Biochemist: The target is a DNA-binding protein of the UPF0278 family from Dyadobacter, or possibly one domain of it.

Target sequence: MDQLDSFDRDIHSMTGFIENIENALALLSLDCNADPAVYAELVRNKMDYAGLLEDVKKKREAYIVSRQQNATGKATAATKKEYDRRNKAYLSTRSNYLKPGDN

Starting nanobody, numbered sequentially: QVKLEESGGGSVQTGGSLRLTCAASGRTYPIFTMGWFRQAPGKEREFVSGIYIGDGSTGYADSVKGRFTISRDNAKNTVDLQMNSLKPEDTAIYYCAASTRPRVSVGPEDYRYWGQGTQVTVSS

Here is the predicted structure of the unmutated complex.
């Protein structure tokens, strides 16, 4: 379960980031003097993290399917290929938004 | 608009300590990350330390790990950098920076707001 724990920590973190951005957008919507460029920046940040969240959820699902198929001896090349594809996409995207300085 | 004001800079001898404070004021609700950069004469601005205000996770440049500690006071809307075991190579102008990104970044291009800087000088 260590791999699933890692996915769940990433999902929890990105959900929290999105909620914080949504709260800031709500406050900016009520502030008639707010800078529209900051609003646009937050919208873009939210969309980026929403995409990353979708990717990690898909990676988590692919991992569960692959592990279940390996445990029953039913693993297929297609299942492994789909996991590898989603993992590569996630790791590439993650490095843009979860930089190493956070340890 | 957001205003960042640094304080606590000055001169110390090698092995000394300084505490920098950055106070954020204005429309601070879209700020999720605050940090410190420094720039020595003839060099580019480099990341020193940063903190994500959500969960308090921190980042440090390798050159300062174990010597510098970043902390945030949510009630005062301030970020402090405690600098211990200072060396002459720590001499620089230290800048407070703030970002709308909810994660610490080492790239200065990711920070929207900047203070005017405070001089830190470490003599031998």
């Amino acid at each position: 379960m260590d791999q699933l724990d890692s996915f769940d920590r990433d999902i929890h973190s990105m959900t929290g980031f999105i909620e914080n951005i949504e709260n800031a957008l709500a406050l900016l919507s009520l502030d008639c003097n707010a800078d529209p460029a900051v609003y646009a920046e937050l919208v873009r940040n939210k969309m980026d993290y929403a995409g990353l969240l979708e990717d990690v959820k898909k990676k988590r699902e692919a991992y569960i399917v692959s592990r279940q198929q390996n445990a029953t001896g039913k693993a297929t090349a297609a299942t492994k290929k789909e996991y590898d594809r989603r993992n590569k996409a996630y790791l590439s995207t993650r490095s843009n938004y979860l930089k190493p300085g956070d340890n | 608009q957001v205003k960042l004001e640094e304080s606590g800079g000055g001169s110390v001898q090698t092995g000394g300590s300084l505490r920098l404070t950055c106070a954020a004021s204005g429309r601070t609700y879209p700020i999720f990350t605050m940090g410190w950069f420094r720039q020595a004469p003839g060099k580019e601005r480099e990341f020193v330390s940063g903190i994500y205000i959500g969960d308090g996770s921190t980042g440090y440049a390798d050159s300062v790990k174990g010597r510098f500690t970043i902390s945030r006071d949510n009630a005062k809307n301030t970020v402090d950098l405690q600098m211990n075991s200072l060396k002459p190579e720590d001499t620089a102008i230290y800048y407070c920076a703030a970002s709308t990104r909810p994660r610490v970044s080492v790239g200065p291009e990711d920070y929207r707001y900047w203070g005017q800087g405070t001089q830190v000088t470490v003599s031998s």

Structural biologist: Every verdict on binding comes from scoring a predicted interface, so structures and outcomes alike are computed, not measured.

Biochemist: The first step gives the nanobody leucine in place of Tyr29 in CDR1 and threonine in place of Gly59 in CDR2. What happens?

Structural biologist: It ranks far lower. Tyr29 lies against the target's Leu27 and Leu28 and hydrogen-bonds to Asp31, a bond leucine cannot make, while Gly59 only grazes the target. The variant has no reliable placement, so neither mutation can be singled out.

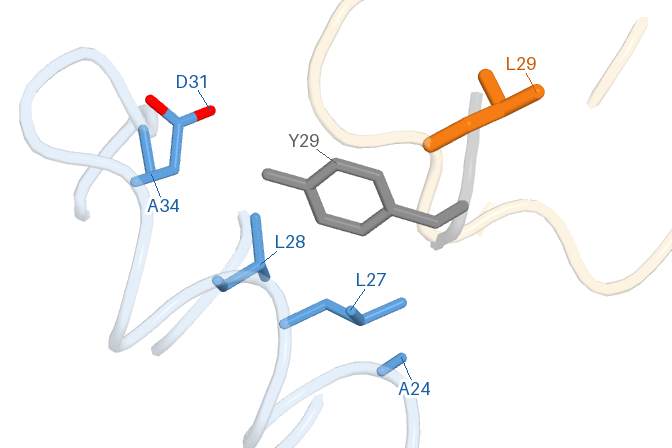
Leucine in place of Tyr29 near the target's Leu27, Leu28 and Asp31, with the old side chain gray, the new one orange and target residues blue. Here and below, any dashes link polar atoms that lie close in one sampled model; only those that persist from model to model count as bonds in the text.

Biochemist: Back on the starting design, what about proline in place of Val106 in CDR3?

Structural biologist: The rank is essentially unchanged. Neither residue makes lasting contact with the target, and the baseline stays.

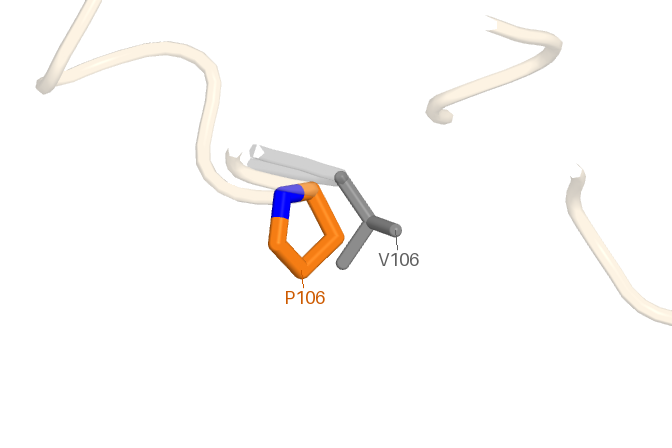
Proline in place of Val106, with no target residue near enough to draw.

Biochemist: And phenylalanine in place of Tyr52 in CDR2?

Structural biologist: By the model, that is far less likely to bind. Tyr52 rests against the target's Phe17 and hydrogen-bonds to Asn20. Phenylalanine lacks only the hydroxyl, and the variant cannot be placed with confidence, which suggests the starting design depends on that bond.

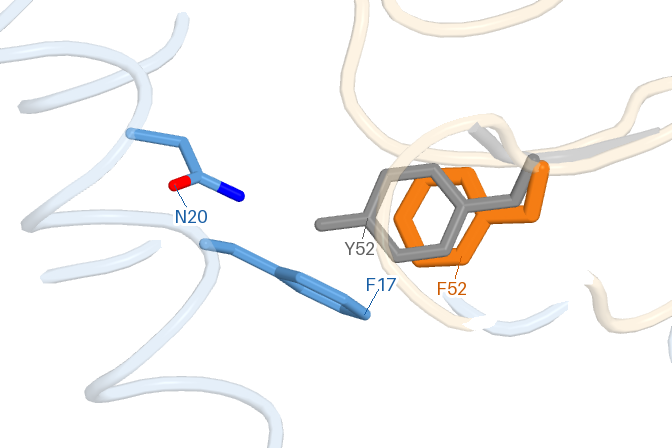
Phenylalanine in place of Tyr52, overlaid on the earlier design's pose beside the target's Phe17 and Asn20.

Biochemist: Next come glycine in place of Tyr29 and, in CDR3, leucine in place of Asp110.

Structural biologist: The score hardly distinguishes it from the baseline, which stays. Glycine gives up the tyrosine's contacts, and position 110 stays clear of the target. The binder's Pro30 gains contact with the target's Leu28, perhaps compensating. So Tyr29 is dispensable here, though the contacts don't explain why the first step fares so differently.

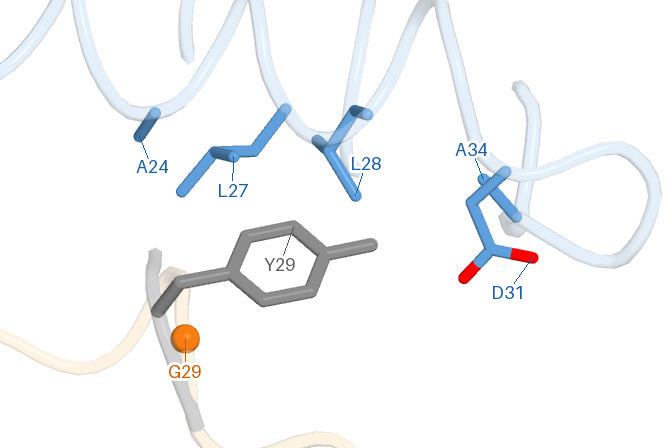
Glycine in place of Tyr29 near the target's Leu27, Leu28 and Asp31.

Biochemist: What about leucine in place of Arg27 in CDR1, glutamine in place of Tyr29 and aspartate in place of Gly59?

Structural biologist: That is far inferior by the score. Leucine cannot replace Arg27's salt bridge to the target's Asp31, and Tyr29's ring goes too. With three mutations and no trustworthy pose, the cause remains open.

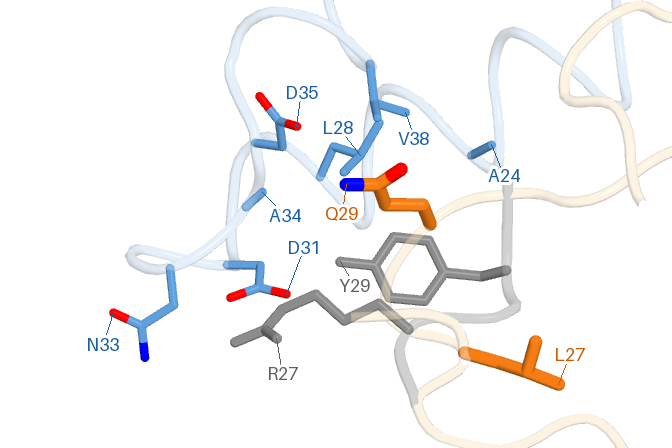
Leucine in place of Arg27 and glutamine in place of Tyr29, overlaid on the earlier pose near the target's Leu28, Asp31 and Asn33.

Biochemist: Suppose it has asparagine in place of Arg27, with lysine in place of Ser57 in CDR2.

Structural biologist: It is expected to be a weaker binder. Neutral asparagine cannot form the salt bridge either, while Ser57 has no stable contact to lose. The variant's position is uncertain, so either mutation could be responsible.

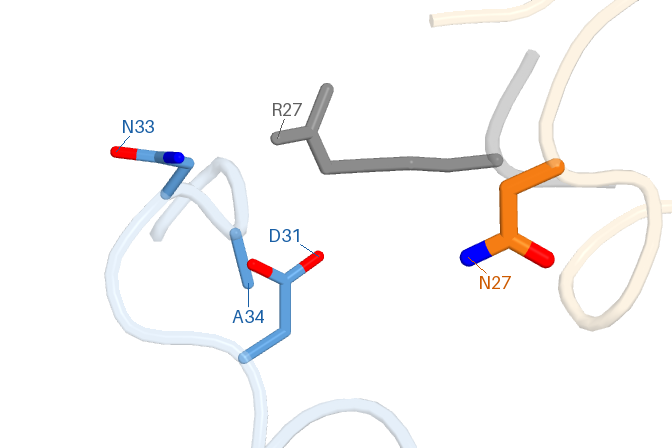
Asparagine in place of Arg27 near the target's Asp31, Asn33 and Ala34.

Biochemist: Now glycine in place of Pro30 in CDR1, with serine in place of Thr100 and phenylalanine in place of Val104 in CDR3?

Structural biologist: This ranks lower. Pro30 touches the target's Val38, and Thr100 sits against Glu41 and Leu42, hydrogen-bonding to Glu41 and Asn45. Val104 is peripheral. The smaller residues may cover that helix less well, but no dependable pose emerges to check this.

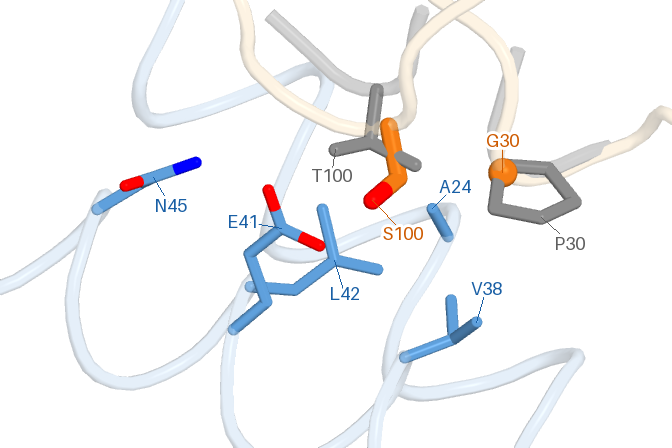
Glycine in place of Pro30 and serine in place of Thr100 by the target's Val38, Glu41, Leu42 and Asn45.

Biochemist: What about isoleucine in place of Pro30, leucine in place of Thr100 and proline in place of Val106?

Structural biologist: It is more likely to bind, by the model, and becomes the baseline with all three mutations. Ile30 meets the target's Leu42. Leu100 gives up threonine's side-chain hydrogen bonds but covers Val38, Glu41 and Leu42, keeping a backbone bond to Asn45. Pro106 still makes no lasting contact. Elsewhere, the binder's Arg101 gains a salt bridge to the target's Asp48, while Tyr29 loses its bond to Asp31. Burying hydrophobic surface plausibly helps, though the credit can't be divided.

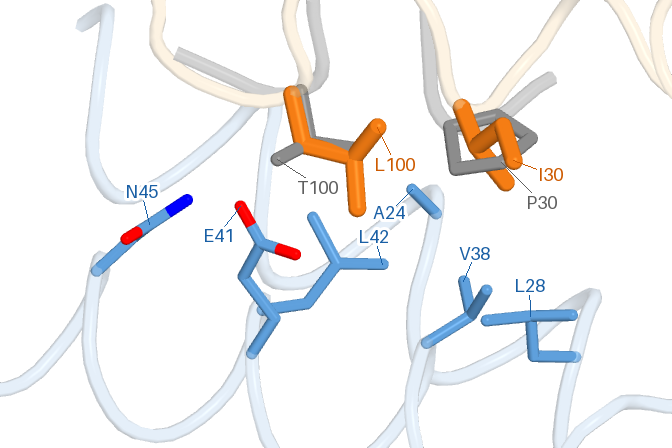
Isoleucine in place of Pro30 and leucine in place of Thr100 by the target's Val38, Glu41, Leu42 and Asn45.

Biochemist: On that baseline, take tryptophan in place of Phe32 in CDR1 and lysine in place of Arg112 in CDR3.

Structural biologist: The pair is inferior by the score. Tryptophan touches the same target residues as phenylalanine: Asn20, Ile21 and Ala24. Lysine, shorter than arginine, loses the salt bridge to Glu41 and only brushes Val38. The binder's Tyr52 also loses its bond to Asn20. Either loss could matter.

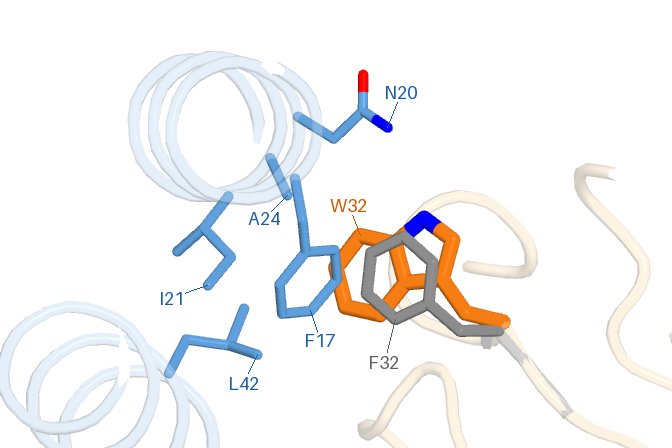
Tryptophan in place of Phe32 near the target's Asn20, Ile21 and Ala24, with the old binder overlaid on the new pose.

Biochemist: How does histidine in place of Pro102 in CDR3 do?

Structural biologist: It ranks higher and is carried forward. Histidine keeps proline's contacts with the target's Phe17, Ile21 and Tyr49 and adds a hydrogen bond to Asn20. A ring with polar nitrogens seems to suit this hydrophobic site with a polar edge. The gain comes even though the binder's Tyr52 stops bonding to Asn20 and Arg101 loses its salt bridge.

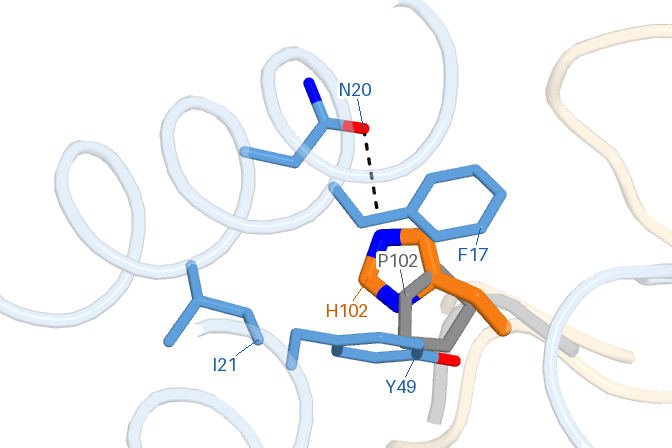
Histidine in place of Pro102 among the target's Phe17, Asn20, Ile21 and Tyr49.

Biochemist: Then valine in place of Tyr52 and tryptophan in place of Leu100?

Structural biologist: The model makes this less likely to bind. Valine still reaches the target's Phe17, but tryptophan loses Leu42, and the binder's Arg112 loses both Val38 and its salt bridge to Glu41. The bulky ring may disturb that patch, although valine could contribute to the drop. New contacts from the binder's Ile30 and Asp55 don't make up for it.

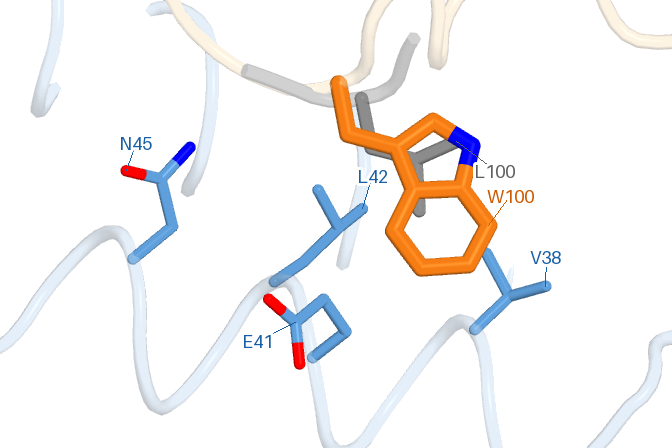
Tryptophan in place of Leu100 by the target's Val38, Glu41, Leu42 and Asn45.

Biochemist: What of histidine in place of Tyr29 and glutamine in place of Gly59?

Structural biologist: We would expect a weaker binder. Histidine keeps tyrosine's current contacts with the target's Ala24 and Leu27, and glutamine reaches the target's Pro100. The binder's Arg27 and Val104 each lose a loop contact, but these shifts don't clearly explain the result.

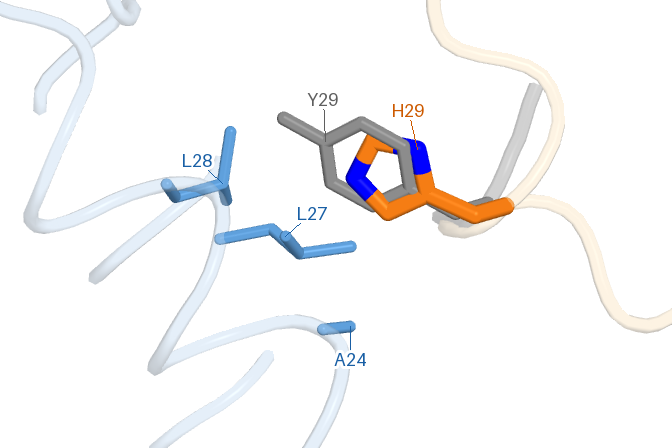
Histidine in place of Tyr29 beside the target's Ala24, Leu27 and Leu28.

Biochemist: Next is phenylalanine in place of Tyr52, this time with proline in place of Ser57.

Structural biologist: This is superior by the score, and both mutations join the baseline. Phe52 stays against the target's Phe17, Pro57 settles onto the target's Pro100, which serine only skims, and the binder's His102 gains a backbone hydrogen bond to Tyr49. The phenylalanine that is so costly in the starting design is probably tolerated now because His102 has taken over the bond to Asn20.

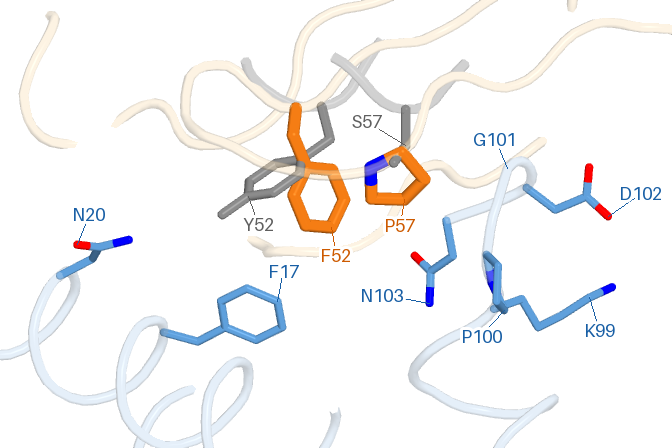
Phenylalanine in place of Tyr52 and proline in place of Ser57 near the target's Phe17, Asn20 and Pro100.

Biochemist: From there, tyrosine in place of Arg27 and glutamine in place of Leu100?

Structural biologist: The rank falls sharply. Tyrosine trades the salt bridge to the target's Asp31 for a hydrogen bond and touches Leu28 and Ala34. Glutamine bonds to Val38's backbone, but both it and the binder's Arg112 lose close packing with that valine. A polar amide may suit this patch poorly, though two mutations leave that unsettled.

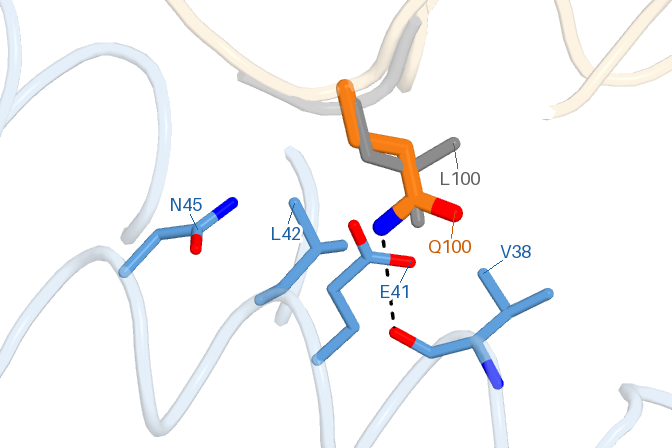
Glutamine in place of Leu100 by the target's Val38, Glu41, Leu42 and Asn45.

Biochemist: What does serine in place of His102 do alone?

Structural biologist: It is expected to be a much weaker binder. Serine still touches the target's Phe17 and Tyr49, but loses Ile21 and the hydrogen bonds to Asn20 and Tyr49. It appears too small to span the site.

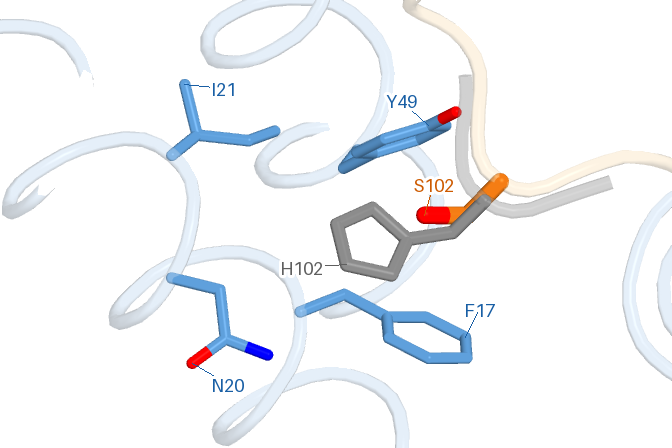
Serine in place of His102 among the target's Phe17, Asn20, Ile21 and Tyr49.

Biochemist: And asparagine in place of Leu100?

Structural biologist: That is far inferior by the score. The backbone bond to the target's Asn45 survives, but the packing against Val38, Glu41 and Leu42 disappears. Asparagine is close to leucine in size, so this single mutation points to the value of a nonpolar side chain.

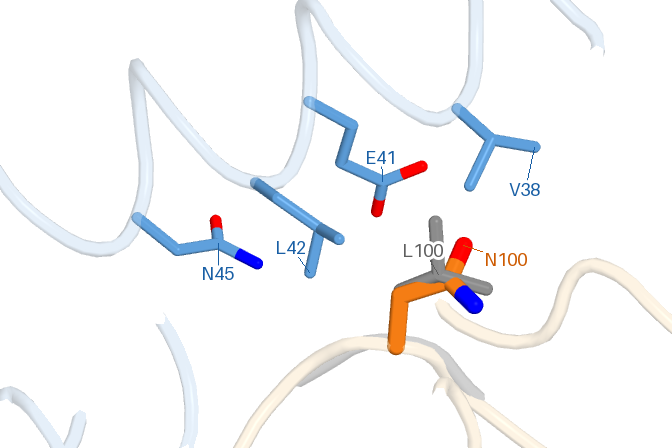
Asparagine in place of Leu100 by the target's Val38, Glu41, Leu42 and Asn45.

Biochemist: What about aspartate in place of Arg27?

Structural biologist: It ranks about level, and the baseline keeps arginine. The salt bridge to the target's Asp31 and a bond to Asn33's backbone give way to two neighboring negative charges. That this costs so little suggests these loop contacts contribute little in this design.

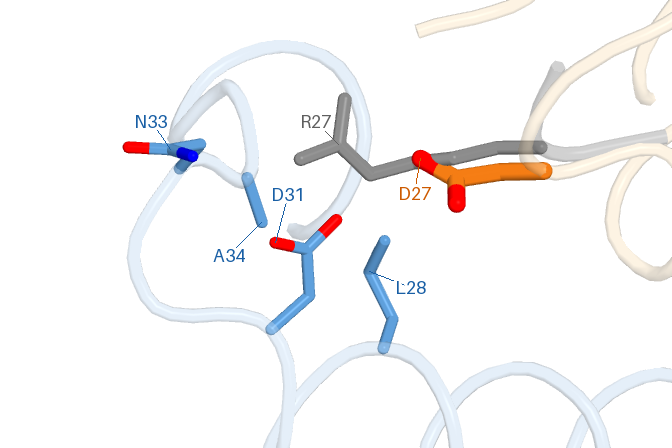
Aspartate in place of Arg27 near the target's Asp31 and Asn33.

Biochemist: And serine in place of Pro57, with serine in place of Arg101 in CDR3?

Structural biologist: By the model, it is less likely to bind. Ser57 loses the target's Pro100, and the binder's His102 loses its backbone bond to Tyr49. Position 101 makes only glancing contact either way. That fits a useful role for Pro57 without isolating it.

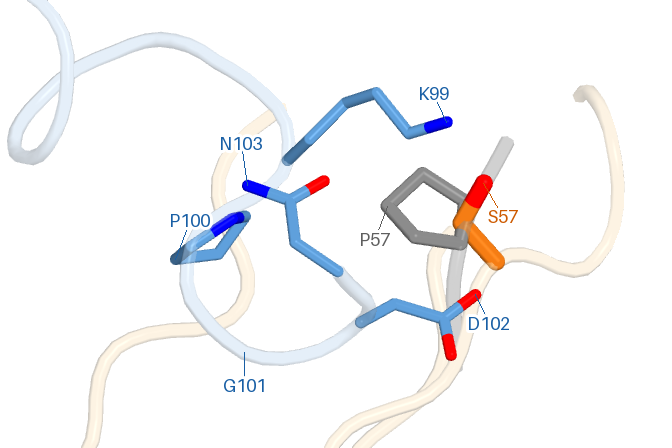
Serine in place of Pro57 near the target's Pro100 and Asp102.

Biochemist: Which design comes out best overall?

Structural biologist: The one carrying Ile30, Phe52, Pro57, Leu100, His102 and Pro106. It ranks far higher than the start, and its predicted interface is moderately confident.

Its sequence is: QVKLEESGGGSVQTGGSLRLTCAASGRTYIIFTMGWFRQAPGKEREFVSGIFIGDGPTGYADSVKGRFTISRDNAKNTVDLQMNSLKPEDTAIYYCAASLRHRVSPGPEDYRYWGQGTQVTVSS

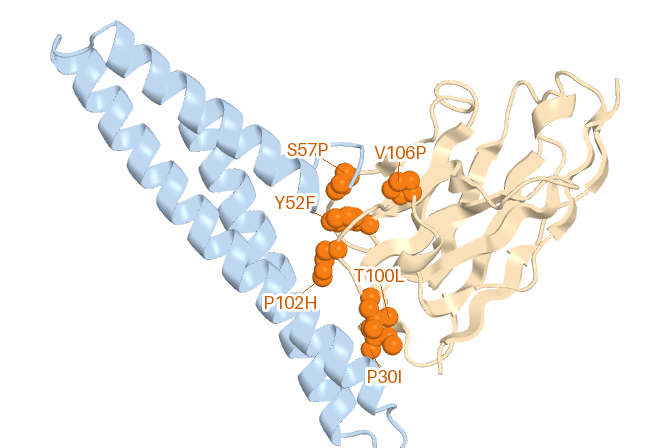
The final complex, with the target pale blue, the binder pale orange and side chains that differ from the start as orange spheres.

Biochemist: So what does this target want from a binder?

Structural biologist: The predictions favor covering two helical patches. At the target's Val38, Glu41 and Leu42, they favor a medium-sized hydrophobic residue, the binder's Leu100, flanked by Ile30 and by Arg112 pairing with Glu41. At the target's Phe17, Asn20, Ile21 and Tyr49, they favor a ring that can hydrogen-bond, the binder's His102, supported by aromatics at 32 and 52. Pro57 against the target's Pro100 probably helps, whereas the charge at binder position 27 matters little in the final design.

They disfavor asparagine at binder position 100, a small residue like serine at 102, and removing Tyr52's hydroxyl while it supplies the bond to Asn20. Glutamine or tryptophan at 100 and lysine at 112 also look unpromising, though each appears only alongside another mutation.